# Shaping an antibody interface against CSL4

The target is the exosome complex component CSL4 homolog (exos-1) of Caenorhabditis elegans, and the starting binder is an antibody Fv.

Target sequence: MLAETLVAPGDKVLDAIGEYRMGKGLYEANRRIFASVAGFVNVYGFRDKSDNLVQVIEVRRSEDQLDNELLPFHGAIVTAKVMAVGLRFAKCDIISIGDKVYKKRFSALLPKKKLRPLEPELSEPFKNFVRPNDYILAKVCEDAEIKDKFVLSIAEDELGVVLCRGRFGEPMQKVDWNTVVSTRTGKTEPRKMAKVPQKCTLPTQSVA

Starting design: VH: EVQLVQSGAEVKKPGESLKISCKASGYSFTSYWIGWVRQMPGKGLEWMGIIYPGDSDTNYAGKFKDQVTISADKSISTAYLQWSSLKASDTAMYYCARFYDDSYGYFDLWGQGTLVTVSS VL: DIQMTQSPSSLSASVGDRVTITCRASQSISSYLNWYQQKPGKAPKLLIYDASSLQSGVPSRFSGSGSGTDFTFTISSLQPEDIATYYCQQSYSTPYTFGQGTKVEIK

Predicted starting complex, target first:
Amino acid sequence: MLAETLVAPGDKVLDAIGEYRMGKGLYEANRRIFASVAGFVNVYGFRDKSDNLVQVIEVRRSEDQLDNELLPFHGAIVTAKVMAVGLRFAKCDIISIGDKVYKKRFSALLPKKKLRPLEPELSEPFKNFVRPNDYILAKVCEDAEIKDKFVLSIAEDELGVVLCRGRFGEPMQKVDWNTVVSTRTGKTEPRKMAKVPQKCTLPTQSVA
Amino acid sequence: EVQLVQSGAEVKKPGESLKISCKASGYSFTSYWIGWVRQMPGKGLEWMGIIYPGDSDTNYAGKFKDQVTISADKSISTAYLQWSSLKASDTAMYYCARFYDDSYGYFDLWGQGTLVTVSS
Amino acid sequence: DIQMTQSPSSLSASVGDRVTITCRASQSISSYLNWYQQKPGKAPKLLIYDASSLQSGVPSRFSGSGSGTDFTFTISSLQPEDIATYYCQQSYSTPYTFGQGTKVEIK
């Protein structure tokens, strides 16, 4: 149950909400998350009034399209799908900017040097950070050598994988910021997960 | 001069081991990937695998994984392709090539090829 | 693995003719496609990278176009020295597979 997954009302979207904020088109029953409308599953990020990055999962109708005139811009927080992992770059498609899902996708590159801050010579393989079919929260940035393609970064702790599948296509569940576990096999895999800010311990709950 | 020079042609029997070489000159050996490409007689090009000599990171095509070993010796700027036990089906031309992996990805410099013939 | 299918397998044309070779990927590869030339008895030589970018020193009669799954390589005016086998290659996802090749001959 990942972004671009078509669901009908009553379909299970997640086994647990995890660190997502529940968005439109979803409801919770028995600690599981279900679609309340027909549409496509989407995950996006936005900064709240305290500049904390919040992850939201939702179901969107197909007619809820972004205006074609808003291009990804430097500094924007986007949701992207990892399409392929090469030797020094992952090839990604930008799916949305904030809560605005694009009608068409924009091709982008995620350089290995943009996986962590100040580590242009990472020794770990790319697969320890992202894999094909992962969905990531990323920042659009510029690169002096790459002028004709969008360039992404997940170097900030709050950026990284938000949804991923295991080797059998099953949803993976976050264990911590660098590890996911298969809901099917119980086996773990490394990922660079988008970290949730530490300050969600408000005793007086904000009304949504 | 920027070049890749491969070891000479080999004639071998099935079951023998073989290690062929690709020596780089004129550029920073540890800063580029070196790949190996097979061309069977009368056939097209096949991507076998690749190594980054700076840290020995390797990536193999599935059909060649565990069939060959790709290695490098950065002290002499040389990459290697090695078989522990040759088969007649290993008869082919083998090219090494430098892979330019800075977002576009392509082989921009090629060795002259090493013909390997395996026959009983 | 991404399969690359070239068409035609071979062709024969006259000097000065426009020659077109196509390459189809089994899935979208965006623009991550290269074209190589291999003359008989020689190593391959890069002509075009990123679908349409001409490598330094390559004559302007060679061009490429396409994105996604369908790509085209064109020689605008075939010359005698263009007798070769031409290969496409994707660099989108490892292994970086080649097409089966297209042999170009002069009539």

Every structure and effect described here comes from computation, with nothing measured. Numbering runs sequentially along each chain.

The Fv sits around target L87, a loop residue surrounded by VH W33, I50, N59 and F99 and VL T94 and Y96. Next door, VH Y52 rests against target R88. VL Y32 and Y92 meet target K91 on a strand, while VL D50 forms a salt bridge with target K149 but lies near the like-charged D148. Each design is compared with the parent sequence, the best so far.

## 1. VH D102V and VL Y96V

The VH D102V and VL Y96V replacements are predicted to hurt binding badly. In the parent sequence, VH D102 only grazes target F89, whereas VL Y96 presses on target L87 and hydrogen-bonds to its backbone. Valine has neither ring nor hydroxyl, a plausible cost, but the new complex cannot be modelled reliably.

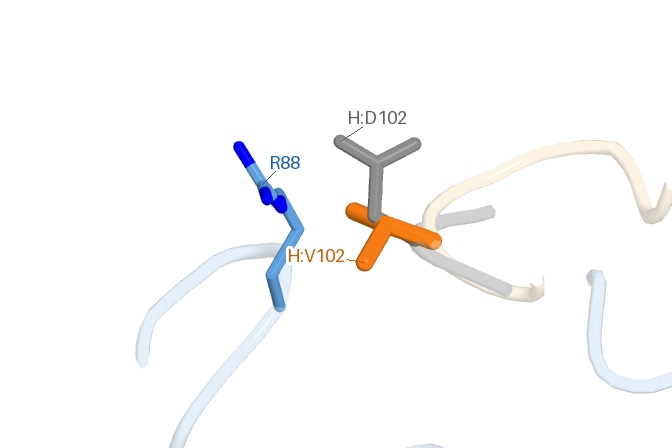
VH D102V near target R88, with the old binder laid onto the new pose (old side chain gray, new orange, target blue). Dashes in these pictures mark polar contacts in a single prediction; the text goes by what most predictions agree on, which may be fewer bonds.

## 2. VH F99Y and VL D50A

The variant with VH F99Y and VL D50A is expected to bind less tightly than the parent sequence. It adds a hydroxyl to a ring touching target L87 and removes the acid paired with target K149. The hydroxyl may suit that nonpolar contact poorly, though the pose is too uncertain to tell.

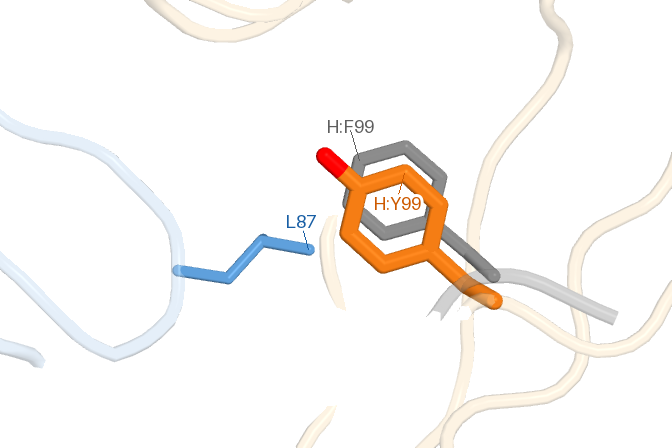
VH F99Y beside target L87.

## 3. VH D102L and VL D50A

Carrying VH D102L and VL D50A, the Fv is predicted to be a much weaker binder. Two acids become nonpolar: one that brushes target F89 and one that pairs with target K149. No dependable pose emerges to explain the loss.

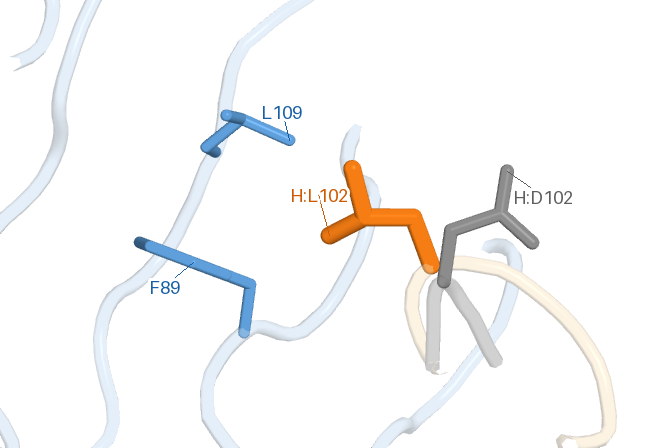
VH D102L with target F89 and L109, the old binder overlaid on the new pose.

## 4. VH D102T/S103V and VL S30D

Once VH D102T/S103V and VL S30D are in the sequence, computed affinity is about unchanged. VH 103 keeps its contact with target I146 and trades F89 for L109, apparently an even exchange of hydrophobic neighbors. VH 102 and VL 30 still only skim target F89 and S107, respectively. The starting design remains the parent sequence.

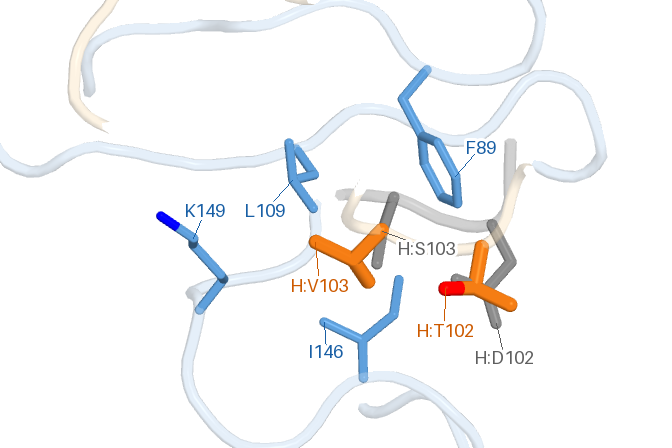
VH D102T/S103V with target F89, L109, I146 and K149.

## 5. VH S103D and VL D50A

With VH S103D and VL D50A, the modelled interaction is reinforced. VH 103 leaves target F89 and I146 and lightly touches K149. VL A50 gives up the salt bridge, but may also relieve repulsion from target D148. The Fv shifts, so that VL S93 and T94 hydrogen-bond to the backbone of target V85, while VL S91 loses its bond to target K91.

Since VL D50A also appears in two weaker designs, its companions seem to matter. Both replacements carry forward.

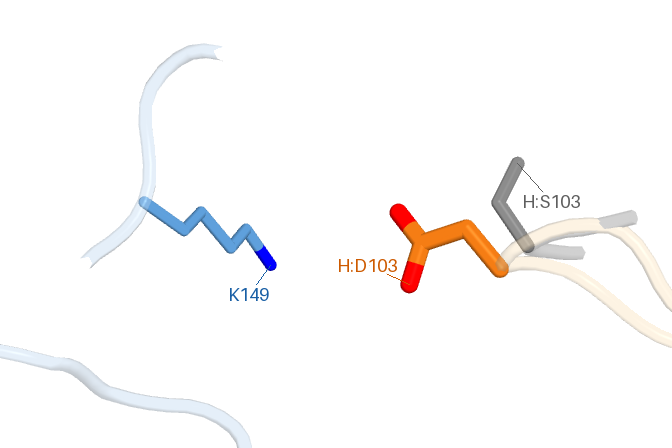
VH S103D near target K149, the old binder overlaid on the new pose.

## 6. VH D103Y and VL S91Y/S93D

Predicted binding with VH D103Y and VL S91Y/S93D worsens. In a shifted pose, VH Y103 reaches target A84 and K91, and VL Y91 grazes target V85. VL 93 leaves target A84 and V85 for K127. The salt bridge from VH D57 to target K112 disappears, as does some packing by VL Y32 and Y92, and these losses may outweigh the gains.

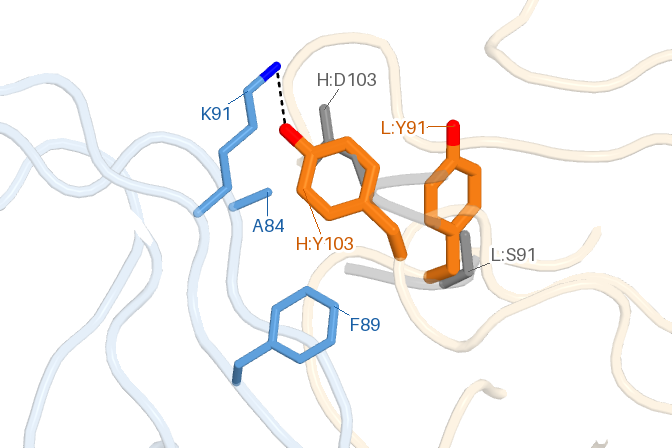
VH D103Y and VL S91Y with target A84, F89 and K91, the old binder overlaid on the new pose.

## 7. VH D57E/D103Y and VL S91Y

The VH D57E/D103Y and VL S91Y replacements are predicted to help binding. VH E57 retains the bridge to target K112. Where aspartate made little contact, VH Y103 lies against hydrophobic target F89, L109 and I146 and hydrogen-bonds to D148, a setting suited to a ring with a polar tip. VH D102 gains bonds to the backbone of target L87 and R88, although VL bonds to target V85 are lost. VL Y91 makes only marginal contact.

Design 6 has the same tyrosines, so the difference lies in adding VH E57, keeping VL S93, or both. This becomes the parent sequence.

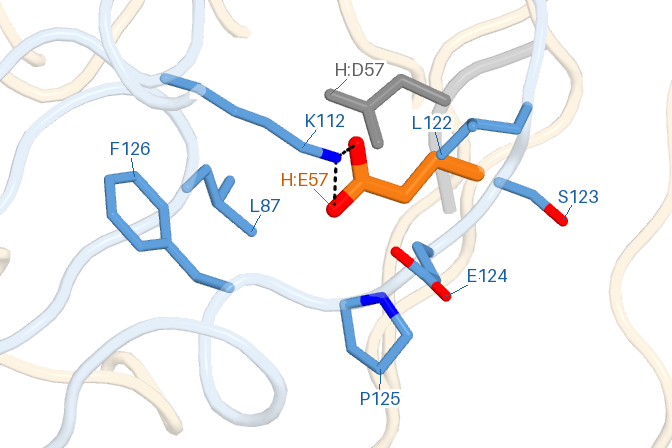
VH D57E with target L87, K112 and L122 through F126.

## 8. VH D102N and VL Y91E

The variant with VH D102N and VL Y91E is expected to bind less tightly than the parent sequence. VH D102 bonds to the backbone of target L87, R88 and F89 and pairs with target K91, whereas neutral asparagine merely brushes F89. VL E91 forms its own bridge to target K91, apparently too little to offset the lost hold on the backbone.

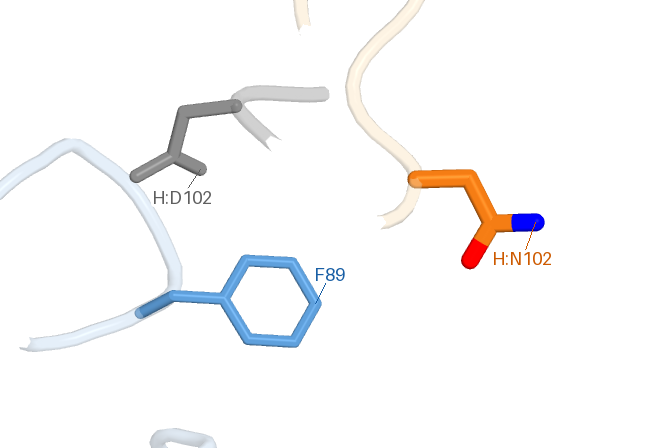
VH D102N near target F89, the old binder overlaid on the new pose.

## 9. VH E57V and VL Y91W/Y92I

Carrying VH E57V and VL Y91W/Y92I, the Fv is predicted to be a far weaker binder. Valine cannot form the bridge to target K112, tryptophan adds bulk near target K91, and isoleucine removes a ring from target M83, A84 and K91. Any of these could matter, and there is no trustworthy pose to decide among them.

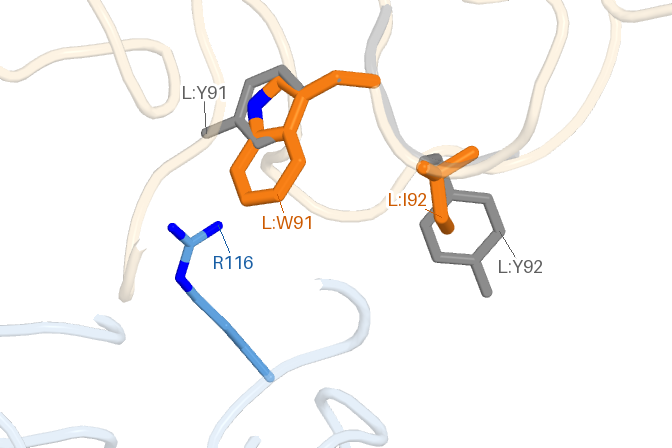
VL Y91W/Y92I with target R116, the old binder overlaid on the new pose.

## 10. VH D102N/G105S and VL S28D

Once VH D102N/G105S and VL S28D are in place, computed affinity is much lower. Neither VH G105 nor VL S28 consistently touches the target in the parent sequence. Losing the backbone-binding acid at VH 102 without a substitute is a possible cause, but the new placement is uncertain.

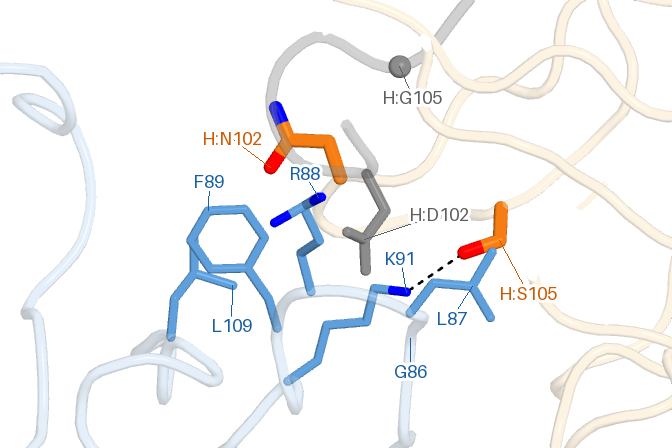
VH D102N/G105S with target G86 through F89, K91 and L109.

## 11. VH D102N/L109Y and VL S28D

With VH D102N/L109Y and VL S28D, the modelled interaction is severely undermined. VH N102 only skims target F89 and E145, and the other two positions stay off the interface. VH D101 picks up bonds to target R88, but VH Y52 loses that residue and VH Y103 loses its bond to target D148. The neighboring aspartate seems an incomplete substitute for VH D102.

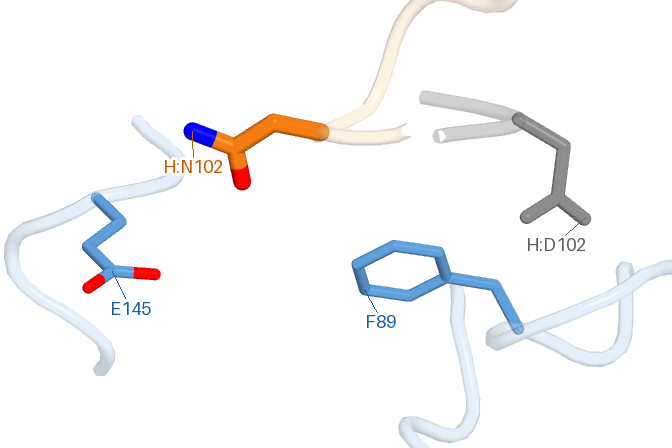
VH D102N with target F89 and E145, the old binder overlaid on the new pose.

## 12. VH D101E/D102N/L109Y and VL S93E

Predicted binding with VH D101E/D102N/L109Y and VL S93E worsens. The longer VH E101 takes over bonds to the backbone of target L87 and R88 as VH N102 lets go. However, the Fv shifts, separating VH F99 from target L87 and VH Y103 from target F89 and L109. VH Y109 and VL E93 find no stable partner. Restoring backbone bonds appears insufficient here.

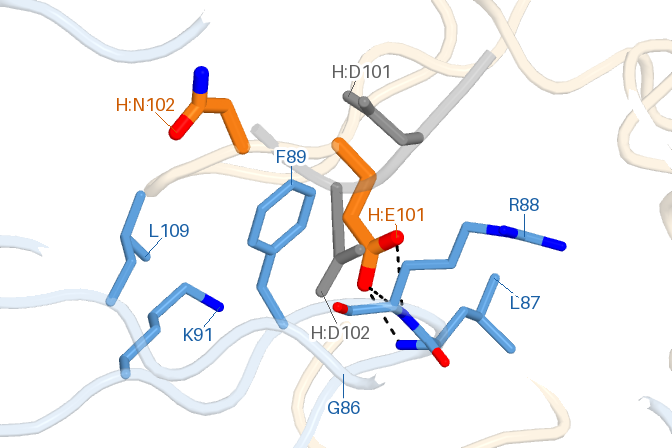
VH D101E/D102N with target G86 through F89, K91 and L109.

## 13. VH D101E/D102N/G105S and VL S56E/Y91E

The VH D101E/D102N/G105S and VL S56E/Y91E replacements are predicted to help binding greatly. In a shifted pose, VH E101 bonds to the backbone of target L87 and R88, and VH N102 turns to target D148. Target K91 receives a salt bridge from VL E91, a hydrogen bond from VH S105, and packing and a backbone bond from VH Y103, which leaves its hydrophobic patch. VH D55 pairs with target R88, while VL E56 makes no lasting contact.

Parts of this set occur in weaker designs 8, 10, 11 and 12, suggesting that the loop backbone and the lysine need to be engaged together. All five replacements carry forward.

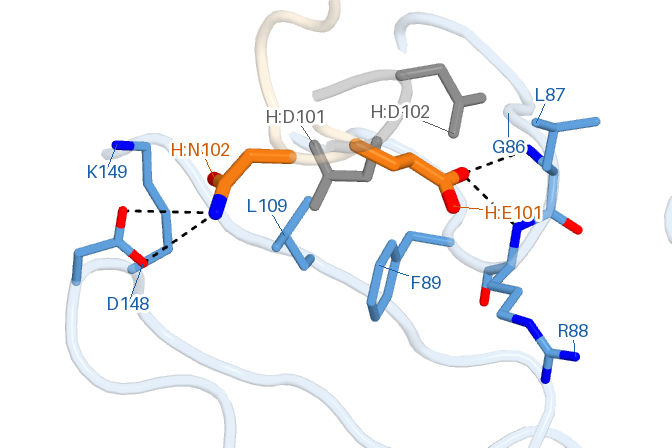
VH D101E/D102N with target G86 through F89, L109, D148 and K149, the old binder overlaid on the new pose.

## 14. VH L109Y

The VH L109Y variant is expected to bind about as tightly as the parent sequence. Neither side chain steadily touches the target, which probably explains the tolerance. VH D55 comes near the like-charged target E121 without evident cost. The replacement is not kept.

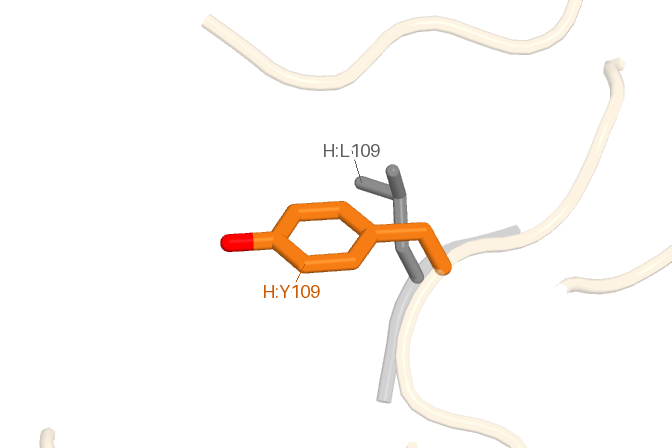
VH L109Y, with no target residue close enough to draw.

## 15. VH W33F/I50M/N102K

Carrying VH W33F/I50M/N102K, the Fv is predicted to be a much weaker binder. VH F33 still meets target L87 and R88, but VH M50 scarcely reaches the leucine and VH F99 loses it. VH K102 trades the bond to target D148 for contacts with F89, K91, L109 and I146. Looser packing around target L87 and a positive charge near target K91 are both plausible causes.

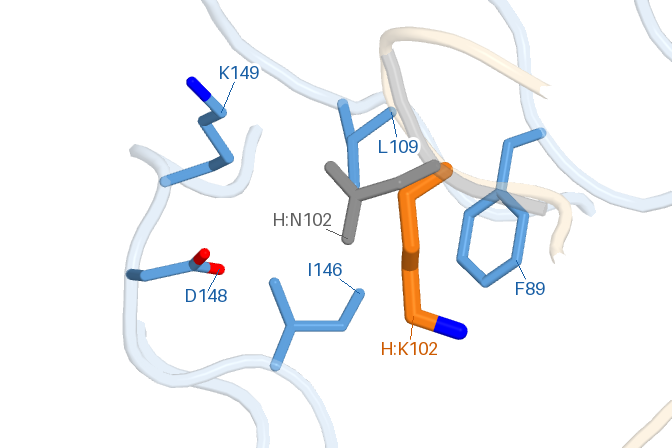
VH N102K with target F89, L109, I146, D148 and K149.

## What the predictions favor

The best overall is design 13, which has a confidently modelled interface and is predicted to bind far better than the start. Relative to the starting design, it carries VH D57E/D101E/D102N/S103Y/G105S and VL D50A/S56E/S91E.

Final design: VH: EVQLVQSGAEVKKPGESLKISCKASGYSFTSYWIGWVRQMPGKGLEWMGIIYPGDSETNYAGKFKDQVTISADKSISTAYLQWSSLKASDTAMYYCARFYENYYSYFDLWGQGTLVTVSS VL: DIQMTQSPSSLSASVGDRVTITCRASQSISSYLNWYQQKPGKAPKLLIYAASSLQEGVPSRFSGSGSGTDFTFTISSLQPEDIATYYCQQEYSTPYTFGQGTKVEIK

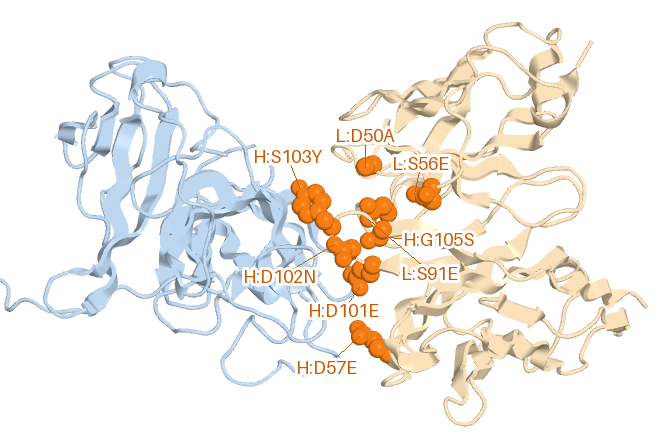
The final complex, with the target pale blue, the binder pale orange and side chains that differ from the start as orange spheres.

The predictions favor a largely aromatic and nonpolar enclosure for target L87, built from VH W33, I50, N59 and F99 and VL Y96, with the rings of VL Y32 and Y92 covering the area around target A84. Acids suit the basic residues: VH D55 and E57 for target R88, and VL E91 for target K91, supported by aromatic VH Y103 and small, polar VH S105.

They also favor an acid against the backbone of target L87 and R88, either VH D102 or, with suitable partners, VH E101. Asparagine at VH 102 is favored only in the combination that supplies both VH E101 and the group around target K91. The changes to avoid are removing that acid without compensation, loosening the enclosure of target L87, and stripping away interface rings or the acid at VH 57. Because nearly all replacements are tested in groups, these preferences apply most safely to combinations.